# Design review: a minibinder for a histidine phosphatase family protein

The target is a histidine phosphatase family protein from an Alphaproteobacteria bacterium.

Target sequence: MILLRHGQTLWNLHYGQTRIDPGLPDPGLTEEGRRQAEAAAAALAGRGISLVFASPYRRTLETAATVAGFLDVPVLIEPLLRERAGFSCDVGTRAGMLAEAWPDLDFSALDEQWWCELGETHERVLARARAFRAAVAERPDRDGICAVTHWGVIRALTGETVENGAIREHDPSGPLPPFAAPC

Starting binder sequence: QTLEEAIQRNDRKLKEFSRKGQPSDKLTELYKIFGKQFMVVMNLEDGGDTEALLKEWDELEKEFFEVLQ

In silico complex, binder last:
Amino acid sequence: MILLRHGQTLWNLHYGQTRIDPGLPDPGLTEEGRRQAEAAAAALAGRGISLVFASPYRRTLETAATVAGFLDVPVLIEPLLRERAGFSCDVGTRAGMLAEAWPDLDFSALDEQWWCELGETHERVLARARAFRAAVAERPDRDGICAVTHWGVIRALTGETVENGAIREHDPSGPLPPFAAPC
Amino acid sequence: QTLEEAIQRNDRKLKEFSRKGQPSDKLTELYKIFGKQFMVVMNLEDGGDTEALLKEWDELEKEFFEVLQ
């Protein structure tokens, strides 16, 4: 499967410049973030992508919509792909409001508050990232899956830290990288 | 309390502060301090300098409760 980190948001821009959380819940993409999503779509063209999974954050939905629209493939909402909740940007939008904003996407399986409280543990992120990976490994279409997700989830699955709009190939049946667990 | 329990407690206090309609400059300051506290937790998980990181945590904890008052 492909792992794709969402494009740049205003939260990323301000935090990258200042290292200060600007207090921006669930931000959408910047103009640069939209260009990153378009570049990712172009890079994925002709690679046999048949399905996009998206985290329910606005930044991942906007990235997924750009990629899926370019590739002409469906988007499925996957809350297991949500970021490790630690900053203001990790406060989500309620499922009812998402359904109004995105009428062509199905949010009916989400709880109204599908994101967790800030201060999410490493173990919880790793557990749900592994659960998603295991579910993908069982799918006959797994080689055609693009998962639009976040820095923390990609780090949990690959051990790598990646920039906004980055693409990583990931074997859902392969070995997991060594990852230091709290003793 | 573990730092994980302490940071989750601080999230609850931050949410309570936000519900009361407090000045937005104080809420922004709380997010700033909380984000630094969350980075301390992550750096400890990554095997950072425990003594230095716990000292940083204690200083941030003082700042956090000063802003809440």
């Amino acid at each position: 499967m492909i792992l794709l980190r969402h494009g740049q948001t205003l939260w990323n821009l301000h935090y990258g410049q200042t290292r200060i959380d600007p207090g921006l819940p669930d931000p959408g993409l910047t103009e640069e973030g939209r260009r990153q999503a378009e570049a990712a779509a172009a890079a994925l063209a002709g690679r046999g992508i048949s399905l996009v999974f998206a985290s329910p954050y606005r930044r991942t939905l906007e990235t997924a919509a750009t990629v899926a629209g370019f590739l002409d493939v469906p988007v499925l909402i996957e809350p297991l792909l949500r970021e490790r909740a630690g900053f203001s940007c990790d406060v989500g939008t309620r499922a009812g409001m998402l359904a109004e904003a995105w009428p062509d996407l199905d949010f009916s399986a989400l709880d109204e508050q599908w994101w967790c409280e800030l201060g999410e543990t490493h173990e919880r992120v790793l557990a749900r990232a592994r659960a998603f990976r295991a579910a993908v490994a069982e799918r006959p279409d797994r080689d055609g899956i693009c998962a639009v997700t976040h820095w923390g989830v990609i780090r949990a699955l690959t051990g790598e830290t990646v920039e906004n709009g980055a693409i990583r190939e990931h074997d859902p049946s392969g070995p997991l990288p060594p990852f230091a667990a709290p003793c | 309390q573990t730092l994980e329990e302490a940071i989750q407690r601080n999230d609850r206090k931050l949410k309570e502060f936000s519900r009361k309609g407090q000045p937005s400059d104080k809420l922004t300051e709380l997010y700033k301090i909380f984000g630094k506290q969350f980075m301390v937790v992550m750096n400890l998980e990554d095997g950072g300098d425990t003594e230095a990181l716990l000292k940083e945590w204690d200083e941030l904890e003082k700042e956090f409760f000063e802003v809440l008052q």

All structures and binding effects here are computed predictions, not measurements.

## The target's Arg84 and surrounding loops

Y31F removes the hydroxyl from binder Tyr31, which lies in helix 2 against the target's Asp21, Gly23 and Ser88. The variant's engagement with the target likely holds steady, so the starting binder remains the best design so far. Phenylalanine keeps Gly23 and Ser88 but loses Asp21, suggesting that the hydroxyl adds little.

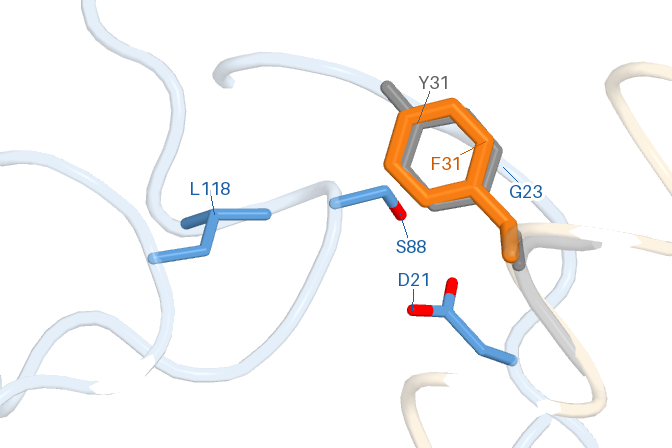
Y31F near target Asp21, Gly23, Ser88 and Leu118, with the old side chain gray, the new one orange and target residues blue. In every panel, a dashed line is a polar contact in that particular model; only those that persist from model to model count as bonds in the text.

E45I replaces binder Glu45, a helix 2 residue salt-bridged to the target's Arg84. Predicted affinity falls sharply relative to the best design so far. No reliable binding arrangement emerges, probably because isoleucine cannot pair with arginine's positive charge.

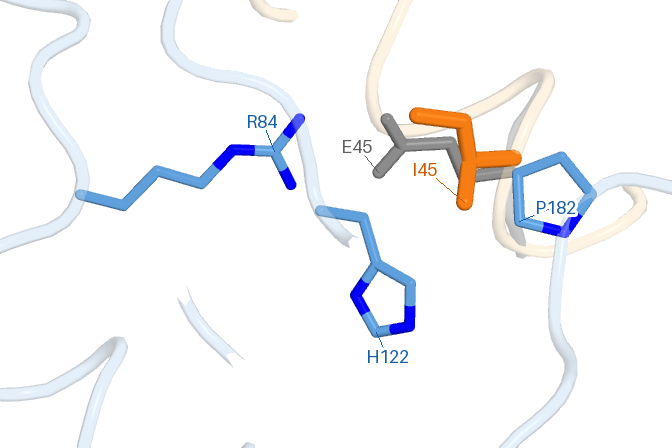
E45I overlaid on the earlier design's pose, near target Arg84 and His122.

F38K puts lysine in place of binder Phe38, whose ring extends from helix 2 to the target's Arg84, Gly86, Phe87 and Gly119. The mutation is predicted to be strongly unfavorable. The binder's placement becomes uncertain. Glycines leave loop backbone exposed for a flat ring to rest on, and lysine probably cannot cover that surface.

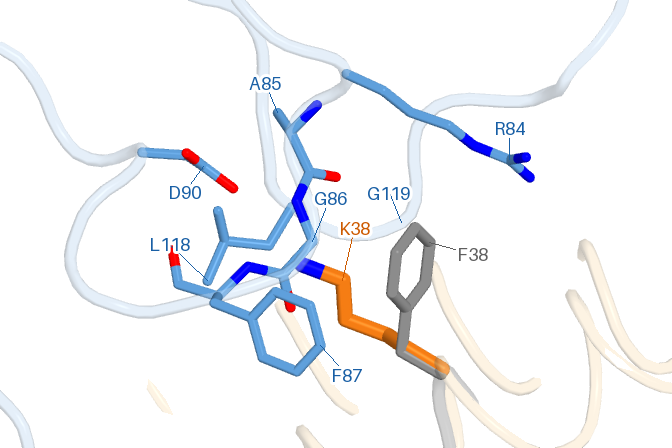
F38K overlaid on the earlier design's pose, near target Arg84, Gly86, Phe87 and Gly119.

I7Y enlarges binder Ile7, in helix 1, which only grazes the target's Gly119. The variant's computed affinity is much lower than that of the best design so far. The complex has no dependable geometry. Tyrosine may crowd the loop or the binder's own helices, though so faint an original contact explains little.

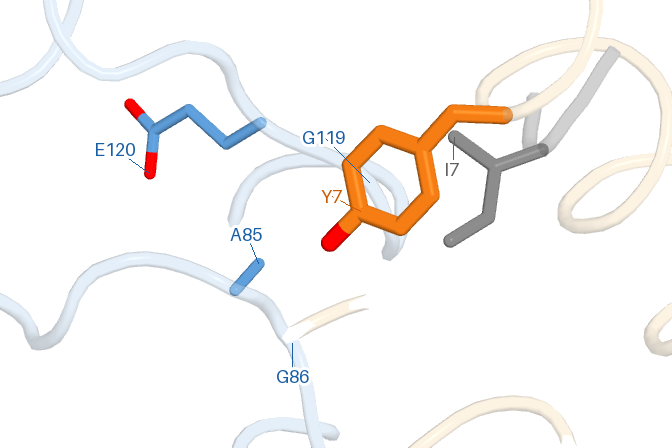
I7Y near target Gly86, Gly119 and Glu120.

F38D trades the binder ring that covers target Arg84, Gly86, Phe87 and Gly119 for a short acid. Engagement likely fades substantially. The binder finds no clear position, which suggests that a charge complementary to Arg84 cannot replace the ring's broad surface.

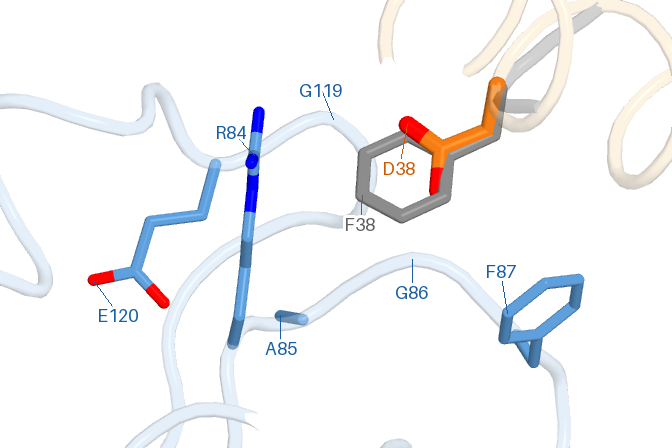
F38D overlaid on the earlier design's pose, near target Arg84, Gly86 and Phe87.

## Contacts at the target's Arg155, Ile20, Arg84 and Thr121

D46Y replaces binder Asp46, in helix 2, which forms a salt bridge with Arg155 on a target helix. Modelled affinity drops steeply against the best design so far. Tyrosine leans on Arg155 and hydrogen-bonds to the target's His122, but these contacts apparently do not make up for the lost charge pair.

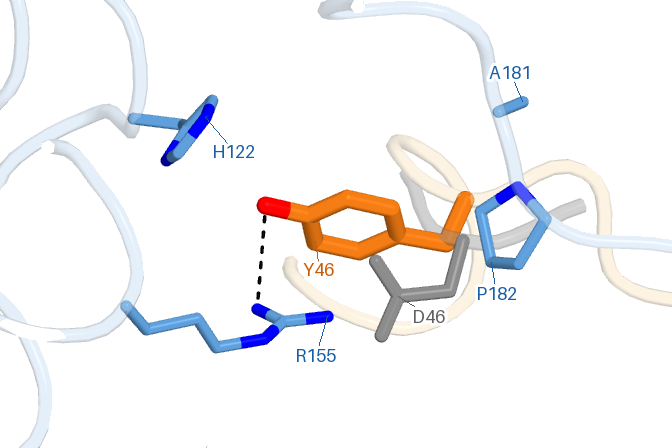
D46Y near target His122 and Arg155.

K32I substitutes isoleucine for binder Lys32, which rests against the target's loop residue Ile20 from helix 2. The predicted effect is highly unfavorable. No trustworthy complex results, even though two isoleucines might seem well matched. Lysine's reach, flexibility or charge may matter more than added hydrophobicity.

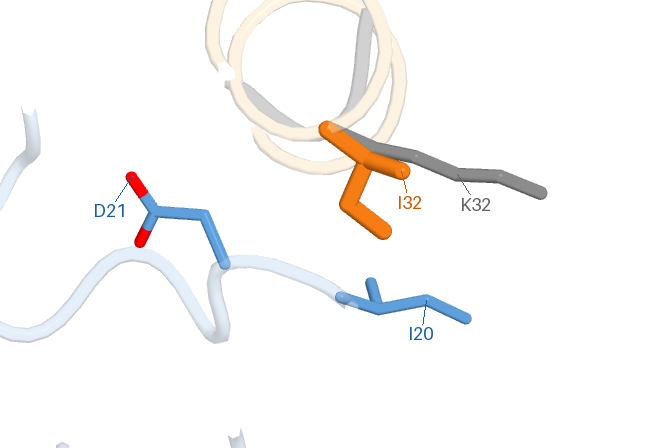
K32I overlaid on the earlier design's pose, near target Ile20 and Asp21.

E45R reverses the charge of binder Glu45, the partner of target Arg84. The variant's affinity appears far lower in the predictions than that of the best design so far. Its docking is unresolved, plausibly because an attractive pair becomes two arginines that repel.

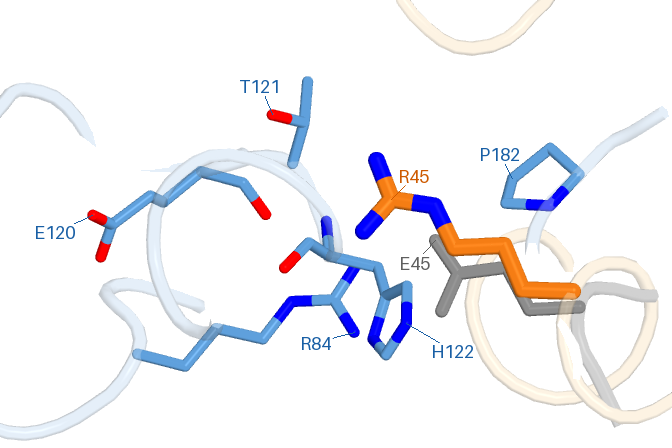
E45R overlaid on the earlier design's pose, near target Arg84 and His122.

E4K reverses the charge of binder Glu4, in helix 1, which touches the target's Thr121 and lies near its similarly charged Glu123. Engagement likely weakens greatly, and the binder's location is left in doubt. Relieving repulsion from Glu123 would be expected to help, so the contacts do not explain this result.

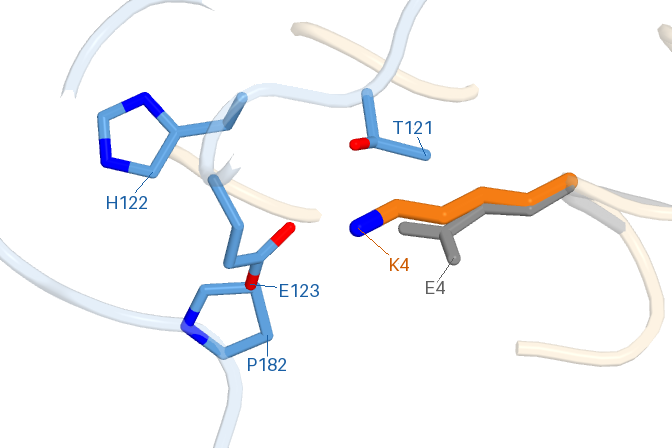
E4K overlaid on the earlier design's pose, near target Thr121 and Glu123.

K32F places an aromatic ring where binder Lys32 meets target Ile20. Predicted affinity falls well below that of the best design so far. As with isoleucine, no convincing bound structure emerges, so a larger nonpolar surface seems no substitute for lysine.

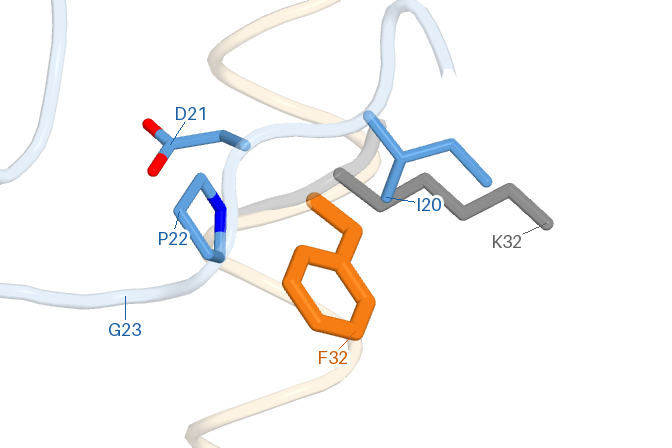
K32F near target Ile20, Asp21 and Pro22.

K32Y gives that same binder position, beside target Ile20, a ring with a polar tip. The mutation is computed to be very unfavorable. Placement is again unreliable. All three replacements lack lysine's charge and flexibility, and the Ile20 contact alone does not reveal which matters.

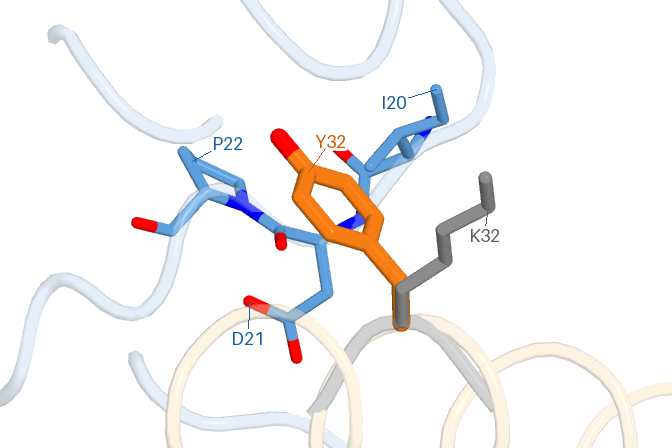
K32Y overlaid on the earlier design's pose, near target Ile20 and Asp21.

D46I exchanges binder Asp46, salt-bridged to target Arg155, for a branched hydrocarbon. Modelled affinity is lower than that of the best design so far, though the loss is smaller than with tyrosine. Isoleucine just brushes the target's Arg155 and Pro182, while binder Gln8 gains packing against target Gly119. The missing salt bridge is the likely cost common to both Asp46 mutations.

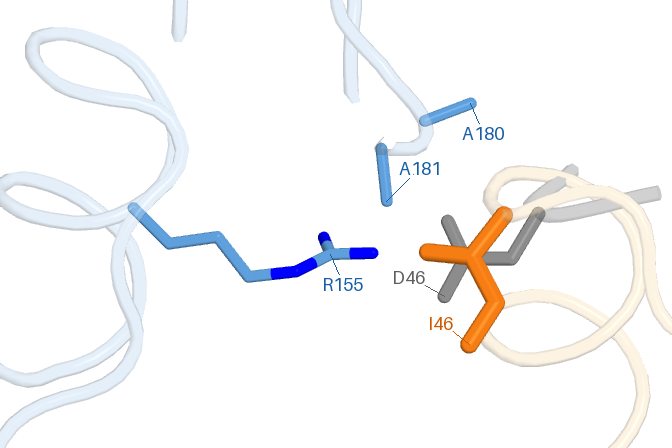
D46I near target Arg155, Ala180 and Ala181.

## The target's Arg84 and Glu117–Gly119 region

F38L keeps binder position 38 hydrophobic but removes the ring lying on target Arg84, Gly86, Phe87 and Gly119. Engagement likely diminishes severely. Leucine, like lysine and aspartate, yields no well-defined complex, so the site seems to need phenylalanine's size and flatness as well as its nonpolar character.

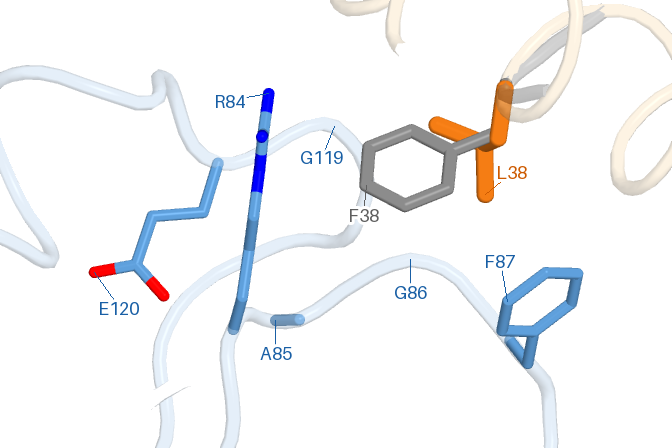
F38L overlaid on the earlier design's pose, near target Arg84, Gly86, Phe87 and Gly119.

E45K puts lysine in place of binder Glu45, opposite its salt-bridge partner, target Arg84. Computed affinity plunges relative to the best design so far. The binder has no settled position, consistent with the lost pairing and the repulsion inferred for E45R.

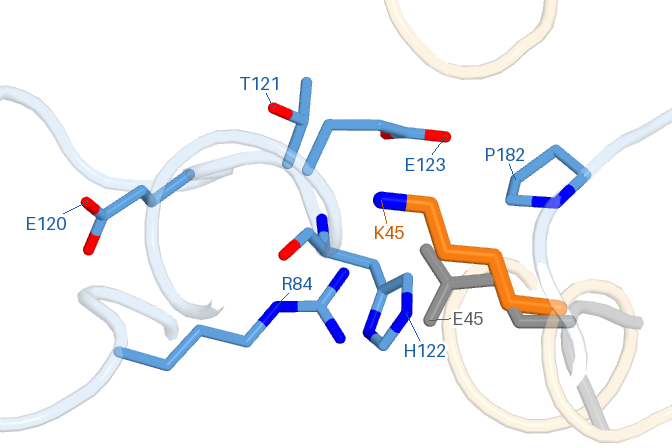
E45K overlaid on the earlier design's pose, near target Arg84 and Glu123.

S18Q lengthens binder Ser18, a helix 1 residue with no persistent target contact. The mutation is predicted to be favorable, and this variant becomes the best design so far. Gln18 also makes no lasting contact, but binder Arg12 now lies against the target's Glu117. Glutamine favors helices more than serine does and may steady helix 1, an indirect effect that the contacts cannot confirm.

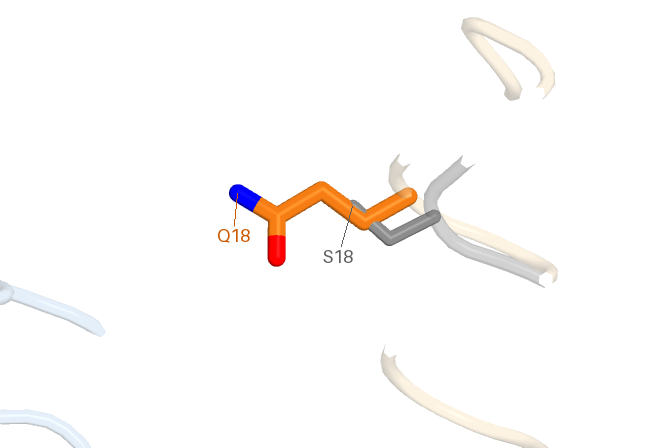
S18Q, with no target residue close enough to be drawn.

E45M, added to the S18Q design, replaces binder Glu45, which here pairs with target Arg84 and also touches target Pro182. Predicted affinity is far lower than that of the best design so far. No credible arrangement is found. Methionine is flexible and similar in length to glutamate, so the negative charge, absent from every replacement tried here, is probably what counts.

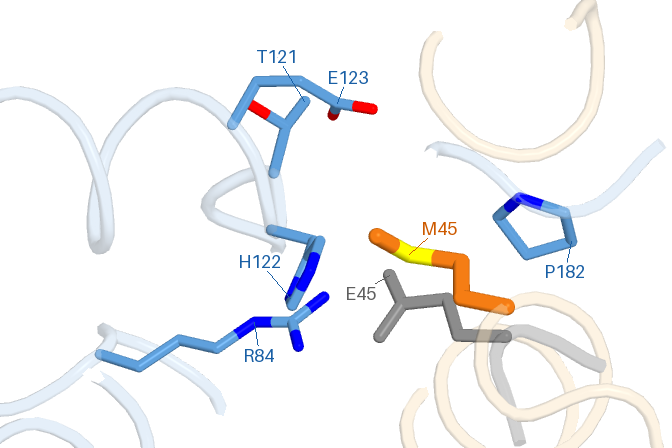
E45M overlaid on the earlier design's pose, near target Arg84 and Pro182.

F34E, also added to the S18Q design, puts an acid in place of binder Phe34, which sits in helix 2 against the target's Leu118. Engagement likely strengthens, and the mutation is kept. Glu34 still touches Leu118, presumably through its methylene groups. In helix 1, binder Ile7 now packs against target Gly119 and Gln8 against target Glu117, while Asp11 no longer lies near Glu117's like charge. The smaller side chain may let helix 1 sit more comfortably on this loop.

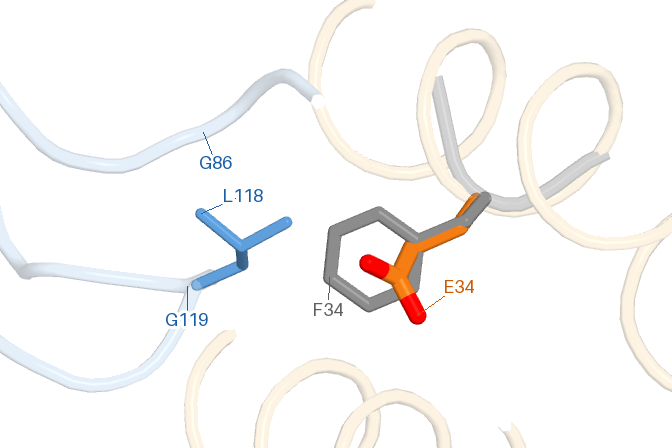
F34E near target Gly86, Leu118 and Gly119.

## The interface as a whole

The best design overall is S18Q/F34E. It is predicted to be a large improvement on the starting binder, and its interface is modelled with confidence.

Final binder sequence: QTLEEAIQRNDRKLKEFQRKGQPSDKLTELYKIEGKQFMVVMNLEDGGDTEALLKEWDELEKEFFEVLQ

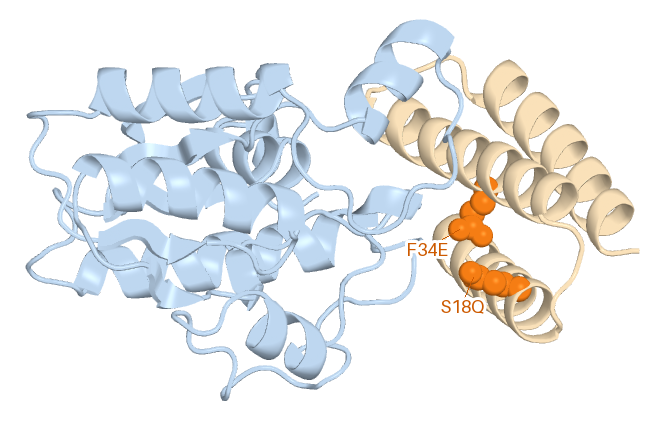
The final complex, with the target pale blue, the binder pale orange and the side chains changed by S18Q/F34E as orange spheres.

On binder helix 2, the predictions favor phenylalanine at 38 to cover the target's Arg84, Gly86, Phe87 and Gly119, and acids at 45 and 46 to pair with its Arg84 and Arg155. They favor lysine at 32 beside target Ile20, accept tyrosine or phenylalanine at 31, and prefer glutamate to phenylalanine at 34. Binder Met39 and Met42 supply nonpolar contacts with target Phe87 and Trp151, though neither is varied here.

On helix 1, the favored design keeps Glu4 against target Thr121 and Ile7 against target Gly119. Binder Gln8 and Asp11 hydrogen-bond to the backbone of target Gly119 and Leu118 respectively, and binder Arg12 forms a salt bridge with target Glu117. Glutamine is preferred to serine at 18, away from the contact surface.

The predictions argue against neutralizing either arginine-facing acid, placing a positive charge at 4 or 45, removing the ring at 38, introducing tyrosine at 7, or putting branched or aromatic side chains at 32. They favor preserving the central ring and the salt bridges while making modest changes around them.